Scientist: The target is an L7Ae/L30e/S12e/Gadd45 family ribosomal protein from Traorella massiliensis: MDRIYSLIGLAMRARKVVSGEELLEAIRKRRVSLVIVSEDASENTKKRYSDKCSFYGVDLIMIDSSVKLNQAIGKTNRMAVGICDEGLKKSIMKCWKG

The starting binder is a nanobody: QVQLVESGGGLVQAGGSLKVSCAASGRSFSNLTIAWFRQAPGKEREFVSGINFSGITNYADSVKGRFTISRDNTKNTVSLQMDSLKPEDTAVYYCAAFLGSGTLATLLEEMQYWGQGTQVTVSS

A model of the two together, with the target as the first chain:
């Protein structure tokens, strides 16, 4: 799990991460290759992203810590991020599967 | 982590019905997408049906209209109701799960957790 946060951090430094208020619209416009949602998000938040990702055909994975997620991207209070790069998505997915 | 236990398999005559269930324990059920796969003797394991954690369902073409997947968040179970069973449905049915959603529910290689399987035998 800690390695996945390093990859998310790499994606952020490469300007391939969207988060916050722009994320849902980025999903709608299919500018996001992968959505990552924290397991500690509210059930309402998880459902909202799951429904949007399913509708627009975007893959979504869960990770275990919003604290580590925010540390990786230099933000606060983010429960979800979008990865805007297919190569980084593949690296993250490989790490996430274990 | 997550343990998946299938139940409800058995022997049934063609045209009959059977319900298999998958109970999840360990981690929060609400974060799981759960799917059924099946493997007949001498064949590859294939997708049957899945339900994501927000309740959206998917079915293989070969079972559409005959099988119904549902989830019960109070019992942490996913069930597959199988109606109009055919001998071709004979297989070991496996419950599988992953922490996520979207289109990944149909991909065998993306599943993180697997049950041990339950035998369904349909006699003619």
């Amino acid at each position: 799990m800690d390695r996945i946060y390093s990859l998310i951090g790499l994606a952020m430094r490469a300007r391939k991460v969207v988060s916050g208020e722009e994320l849902l619209e980025a999903i709608r416009k299919r500018r996001v290759s992968l959505v990552i949602v924290s397991e500690d998000a509210s059930e309402n938040t998880k459902k909202r992203y799951s429904d949007k990702c399913s509708f627009y055909g975007v893959d979504l994975i869960m990770i275990d810590s919003s604290v580590k997620l925010n540390q990786a991207i230099g933000k606060t209070n983010r429960m979800a991020v979008g990865i805007c790069d297919e190569g980084l998505k593949k690296s993250i997915m490989k790490c996430w599967k274990g | 982590q997550v343990q998946l236990v299938e139940s409800g398999g058995g022997l049934v005559q063609a045209g009959g019905s059977l319900k298999v269930s998958c109970a999840a324990s360990g981690r929060s059920f609400s974060n799981l997408t759960i799917a059924w796969f099946r493997q007949a003797p001498g064949k590859e394991r294939e997708f049957v049906s899945g339900i994501n954690f927000s309740g959206i369902t998917n079915y293989a073409d070969s079972v559409k209209g005959r099988f119904t997947i549902s989830r019960d968040n109070t019992k942490n179970t996913v069930s597959l109701q199988m109606d109009s069973l055919k001998p071709e449905d004979t297989a070991v049915y496996y419950c599988a799960a992953f922490l996520g959603s979207g289109t990944l529910a149909t991909l065998l290689e993306e599943m993180q957790y697997w049950g041990q399987g339950t035998q369904v035998t349909v006699s003619s």

How does it sit?

Colleague: All structures and binding effects here are computed, not measured. Numbering runs sequentially along each chain, with no antibody scheme. In CDR3, Leu99 and Ser101 pair backbone to backbone with the target's strand at Met62 and Leu60, while Phe98 and Gln112 rest against target Trp96. CDR2's Phe53 lies between that strand and a helix, on target Lys46, Ser50, Leu60 and Met62. CDR1 adds polar contacts, including a salt bridge from Arg27 to target Glu39.

Scientist: What does Gly100Trp + Gln112Ile do in CDR3?

Colleague: The predicted effect is strongly negative. Gly100 only grazes the target's strand and Gln112 leans on target Trp96, but the mutant has no reliable pose. Tryptophan may crowd the strand, though either substitution could be responsible.

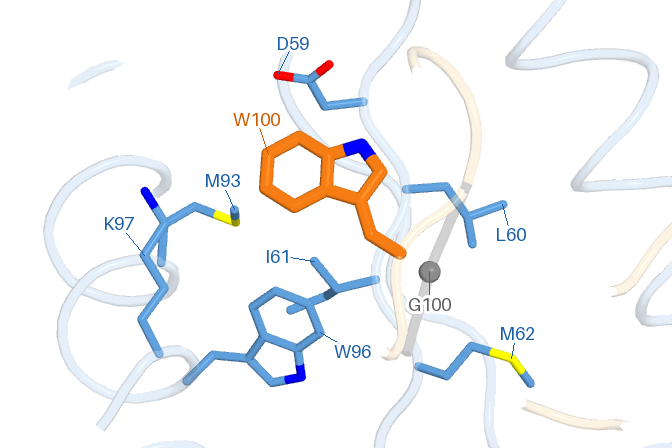
Gly100Trp near target Leu60, Ile61 and Met62, with the old side chain gray, the new one orange and target residues blue. The close-ups each come from a single predicted structure, whose polar contacts are dashed; some don't hold up in repeat predictions, and the text doesn't count them.

Scientist: And Leu104Phe, further along that loop?

Colleague: A predicted loss. The ring keeps leucine's contacts with target Asp59 and Met93 and adds Ile61, but binder Asn52 loses its hydrogen bond to target Ser54, and Leu99 its packing on target Met62. The extra bulk may shift the binder.

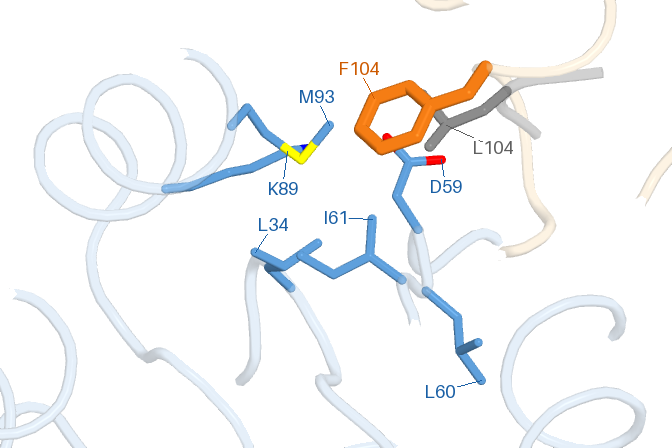
Leu104Phe with target Asp59, Ile61 and Met93.

Scientist: What about Glu110Tyr, also in CDR3?

Colleague: It is more likely to bind, by the model, and becomes the working design. Glutamate hardly reaches the target, whereas tyrosine packs against target Met93 and Lys97. A ring suits methionine and lysine's hydrocarbon stem, which may outweigh losing the same Asn52 and Leu99 contacts.

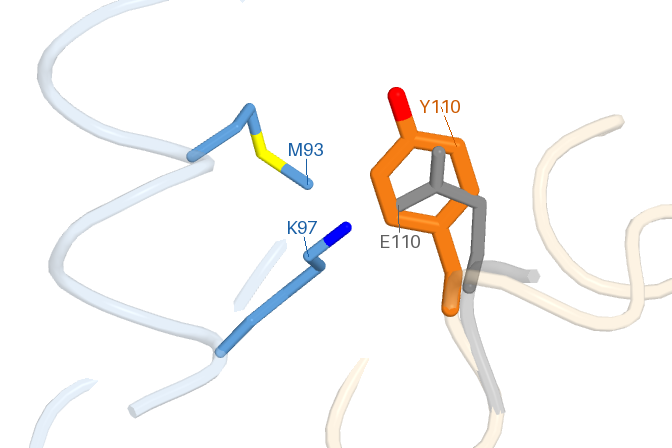
Glu110Tyr with target Met93 and Lys97.

Scientist: From there, Leu104Asp?

Colleague: That is predicted to be harmful. Leucine covers target Asp59 and Met93, while aspartate holds no lasting contact, plausibly because it repels the first and cannot bury against the second. Tyr110 also trades target Lys97 for Asp59.

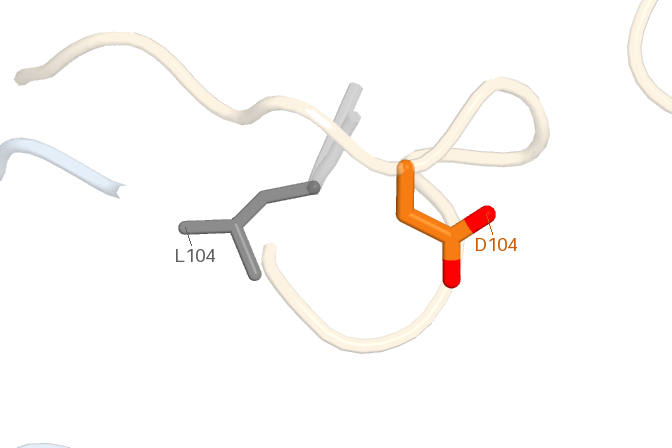
Leu104Asp, with the old binder laid onto the new pose and no target residue near enough to draw.

Scientist: How does Gly100Leu + Tyr110Val fare?

Colleague: A large predicted loss, without a dependable pose. It adds bulk beside the target's strand and removes the ring from target Met93 and Lys97, and the two effects cannot be separated.

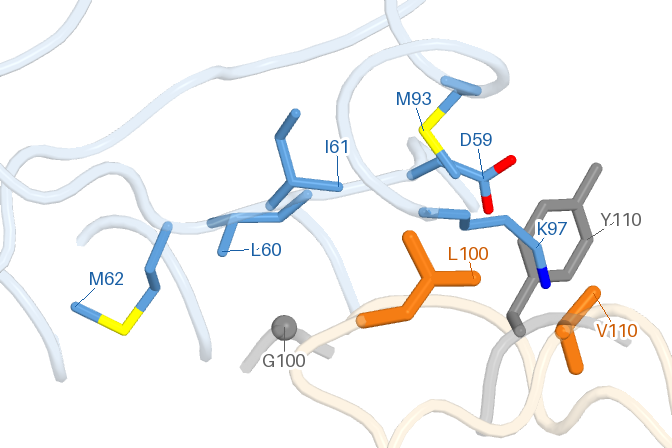
Gly100Leu + Tyr110Val with target Leu60, Ile61, Met62, Met93 and Lys97.

Scientist: And Leu104Val?

Colleague: The predicted effect is negative. Valine still touches target Asp59 and Met93, but binder Ser101 stops packing on target Leu60, and binder Ser54 on target Lys47. With phenylalanine and aspartate also behind, leucine's size and shape seem to fit this loop best.

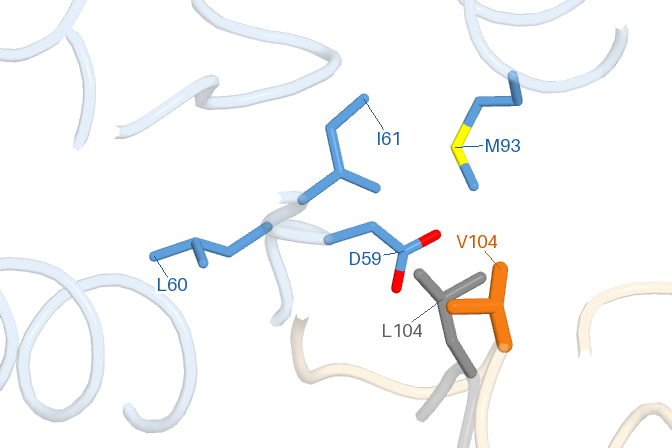
Leu104Val with target Asp59, Ile61 and Met93.

Scientist: What happens with Ser101Tyr, at the strand pairing?

Colleague: By the model, it is less likely to bind. The backbone bond to target Leu60 survives, but the side chain packs on target Ser54 instead of Leu60, and Leu104 leaves target Asp59 and Met93. Accommodating the ring probably displaces the loop.

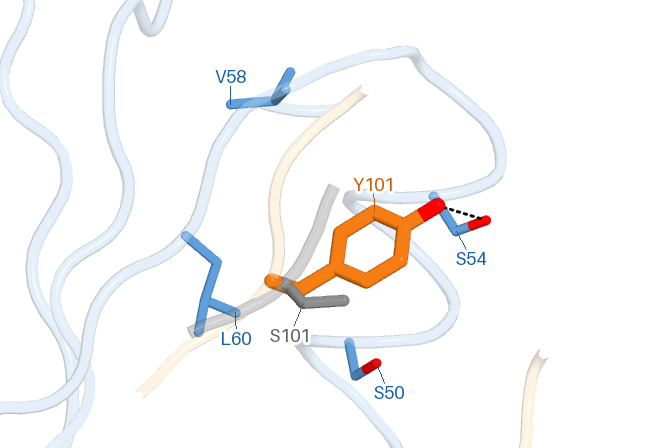
Ser101Tyr with target Ser50, Ser54 and Leu60.

Scientist: And Ser54Lys in CDR2 + Ser101Arg?

Colleague: They are predicted to be very harmful, and no trustworthy pose emerges. Binder Ser54 normally touches target Lys47 and bonds to Ser50, while Ser101 sits on target Leu60. Long, positive side chains may fit poorly near the helix's lysines, but neither is assessed alone.

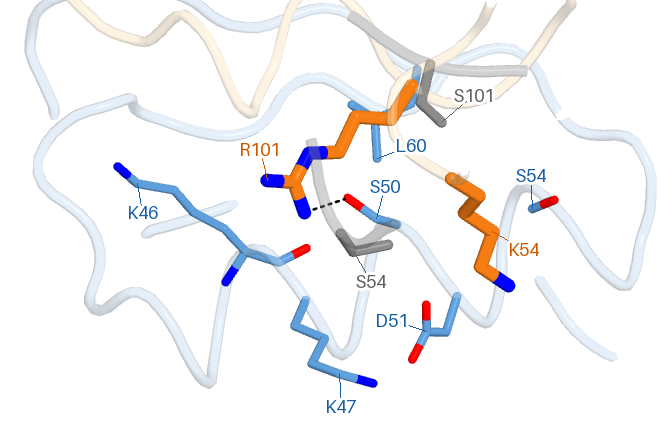
Ser54Lys + Ser101Arg with target Lys46, Lys47, Ser50 and Leu60.

Scientist: In CDR1, what about Arg27Tyr + Ser30Asn?

Colleague: The pair is predicted to be harmless, with no gain, so the working design stays. Tyrosine gives up the salt bridge to target Glu39, and position 30 only brushes target Glu43 either way. That bridge appears dispensable.

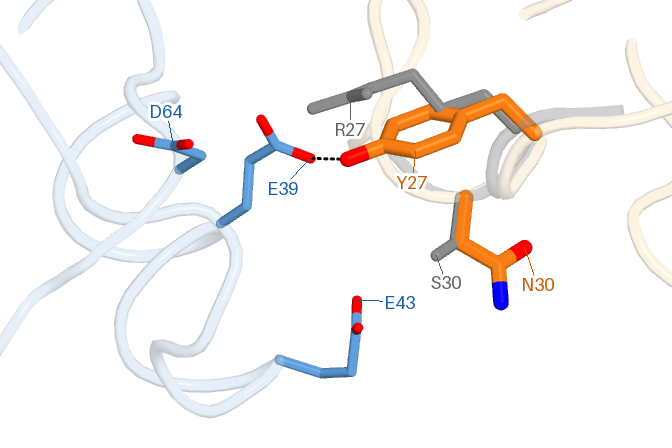
Arg27Tyr + Ser30Asn with target Glu39 and Glu43.

Scientist: Back in CDR3, Phe98Asn + Gly102Leu?

Colleague: A large predicted gain, and both join the working design. Asparagine still rests on target Trp96. Where glycine merely skims target Asp59, Leu102 packs on Asp59, Met93 and Trp96. Thr103 settles against target Gly57, Val58 and Asp59, while Leu104 loses its packing. Covering the methionine and tryptophan with leucine is a plausible explanation, but the credit belongs to the pair.

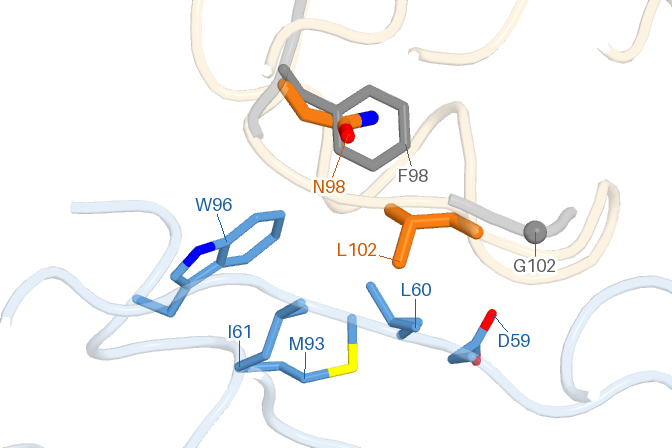
Phe98Asn + Gly102Leu with target Asp59, Met93 and Trp96.

Scientist: On that background, Gly100Leu + Leu102Pro?

Colleague: The predicted effect is sharply negative. Leu100 reaches target Trp96, but proline keeps none of Leu102's contacts, and Thr103 leaves target Gly57. Proline also restricts the backbone, although either substitution might disturb the loop.

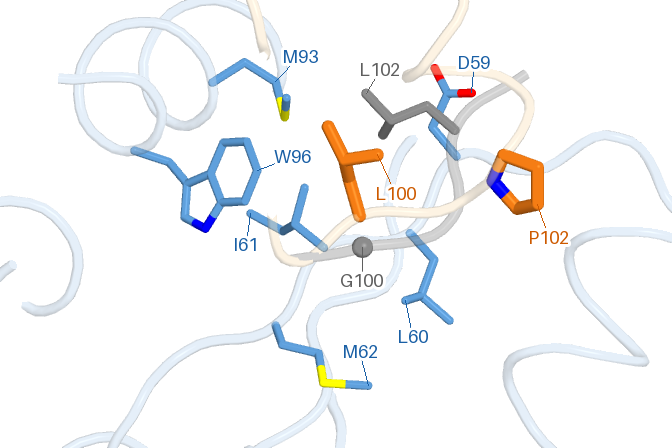
Gly100Leu + Leu102Pro with target Asp59, Ile61, Met93 and Trp96.

Scientist: What does Phe53Trp do in CDR2?

Colleague: It is predicted to be harmful. Tryptophan keeps phenylalanine's contacts with target Ser50 and Met62 but loses Lys46 and Leu60. The larger ring apparently sits less well between helix and strand.

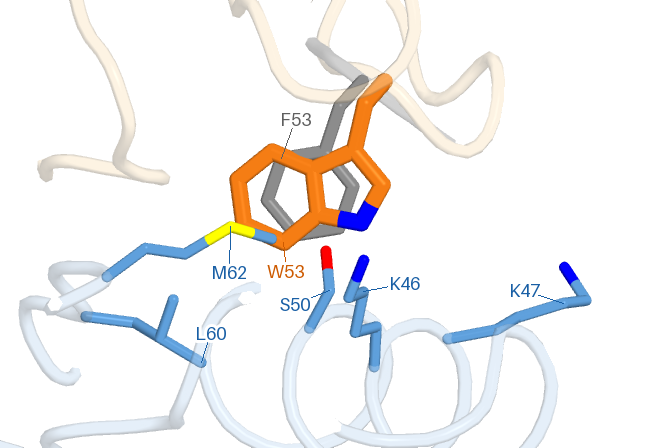
Phe53Trp with target Lys46, Ser50, Leu60 and Met62.

Scientist: And Ser101Glu?

Colleague: The predicted effect is neutral, and it is not kept. The backbone bond to target Leu60 persists, while packing there gives way to a hydrogen bond with target Ser50. Binder Ser54 loses its own bond to Ser50, so this looks like an even exchange.

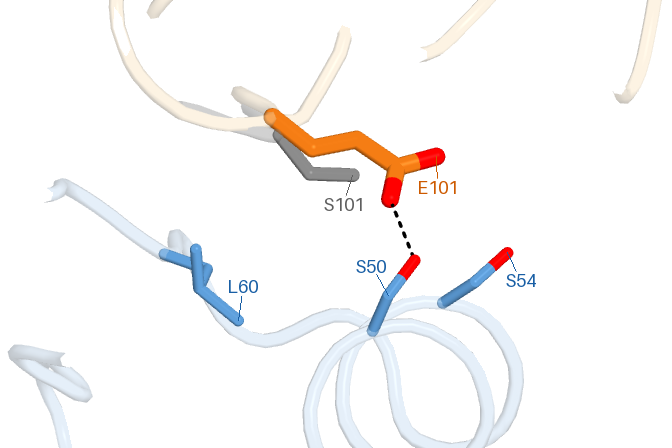
Ser101Glu with target Ser50, Ser54 and Leu60.

Scientist: What about Gly100Ala?

Colleague: A predicted loss. The methyl group packs on target Ile61 and Trp96, which glycine only skims, but Leu102 comes off target Met93 and Trp96, and Thr103 off target Val58. Even this small addition seems to push the loop out of place.

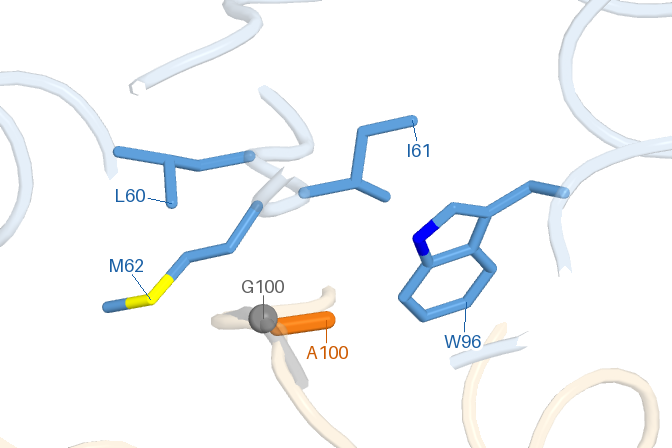
Gly100Ala with target Ile61, Met62 and Trp96.

Scientist: And Ile56Arg in CDR2?

Colleague: Neither a predicted gain nor a loss, so isoleucine stays. It scarcely touches the target, whereas arginine forms a salt bridge with target Asp51. However, binder Asn52 and Ser54 lose their hydrogen bonds to target Ser50, perhaps cancelling the benefit.

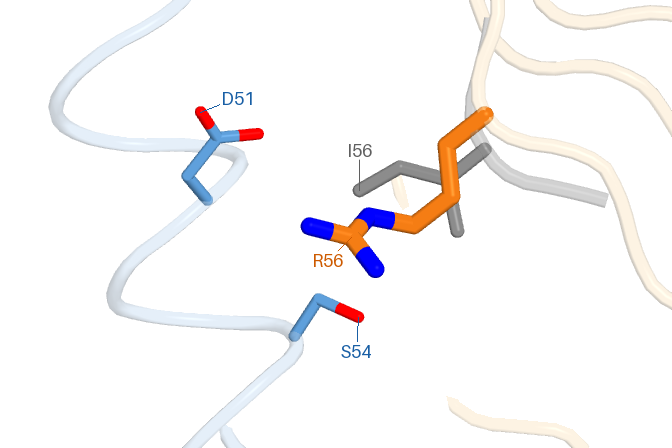
Ile56Arg with target Asp51 and Ser54.

Scientist: How about Asn52Gln + Gln112Trp?

Colleague: That mutant is far less likely to bind, by the model. The longer Gln52 loses asparagine's bond to target Ser50. Trp112 keeps glutamine's contacts with target Trp96 and Lys97 and adds the target's terminal Gly98, yet Leu102 leaves target Trp96, and Glu109 loses its bond to target Lys97. Either substitution could be the cause.

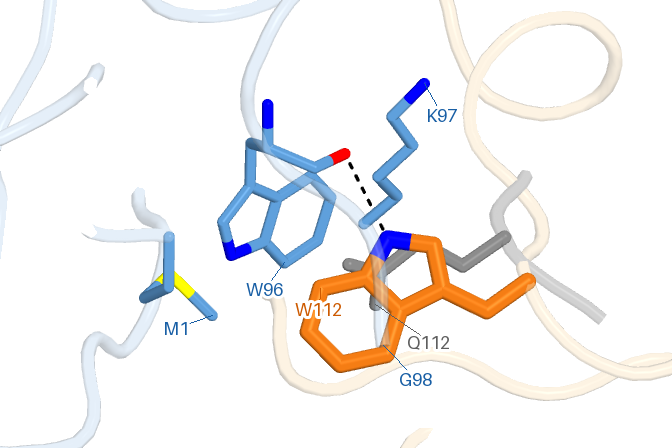
Gln112Trp with target Trp96, Lys97 and Gly98.

Scientist: And Gly100Leu alone?

Colleague: A large predicted loss. Leucine packs on target Trp96, but Leu102 loses that contact and Thr103 leaves target Gly57 and Val58. Together with alanine, this suggests the loop needs glycine's small size or backbone freedom here.

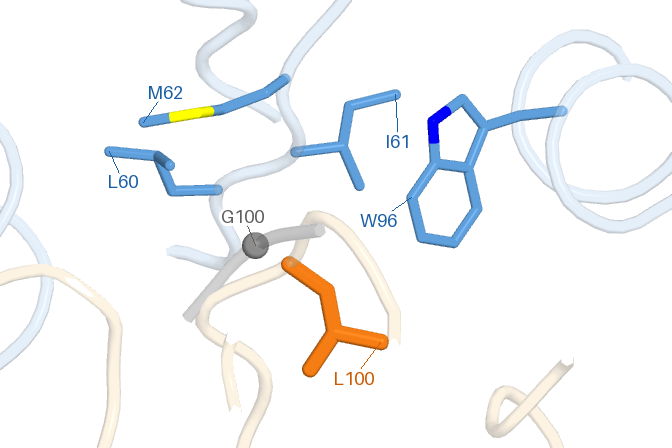
Gly100Leu with target Leu60, Ile61, Met62 and Trp96.

Scientist: What about Asn31Tyr in CDR1 + Phe53His?

Colleague: The predicted effect is heavily negative. Tyr31 trades asparagine's hydrogen bond to target Lys46 for packing and bonds to target Glu43. His53 bonds to target Asp51 but gives up Lys46, Leu60 and Met62, and binder Asn52 and Ser54 lose their bonds to target Ser50. Lost hydrophobic packing may matter most, though the substitutions are not separated.

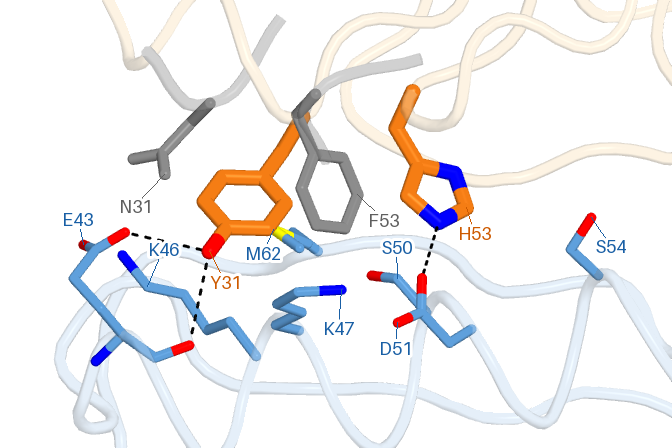
Asn31Tyr + Phe53His with target Glu43, Lys46, Ser50, Asp51 and Met62.

Scientist: Which design comes out best?

Colleague: The one carrying Phe98Asn + Gly102Leu + Glu110Tyr. By the model, it is far more likely to bind than the start, and its interface is confidently predicted. Its sequence is: QVQLVESGGGLVQAGGSLKVSCAASGRSFSNLTIAWFRQAPGKEREFVSGINFSGITNYADSVKGRFTISRDNTKNTVSLQMDSLKPEDTAVYYCAANLGSLTLATLLEYMQYWGQGTQVTVSS

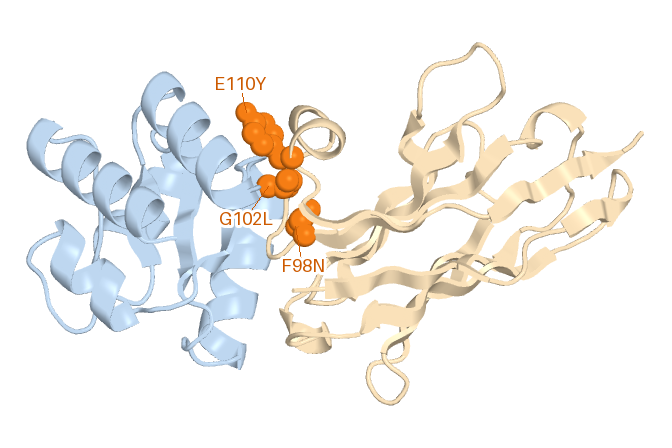
The final complex, with the target pale blue, the binder pale orange and side chains that differ from the start as orange spheres.

Scientist: So what does this target want from a binder?

Colleague: The predictions favor a CDR3 that pairs with the target's strand through the backbones of Leu99 and Ser101, with glycine between them. They favor hydrophobic cover for target Met93, Trp96 and Lys97, supplied by Leu102, alongside Asn98, and by Tyr110. Thr103 and Thr106 hydrogen-bond to target Asp59, and Gln112 to the backbone of target Trp96. In CDR2, phenylalanine suits position 53, flanked by short polar residues that bond to target Ser50.

They disfavor any side chain tried at binder position 100, larger rings at 53, tyrosine at 101, and replacing Leu104, at least before Leu102 is present. Salt bridges at the edge make little predicted difference, and an added contact is seldom worthwhile if it unseats the packing around it.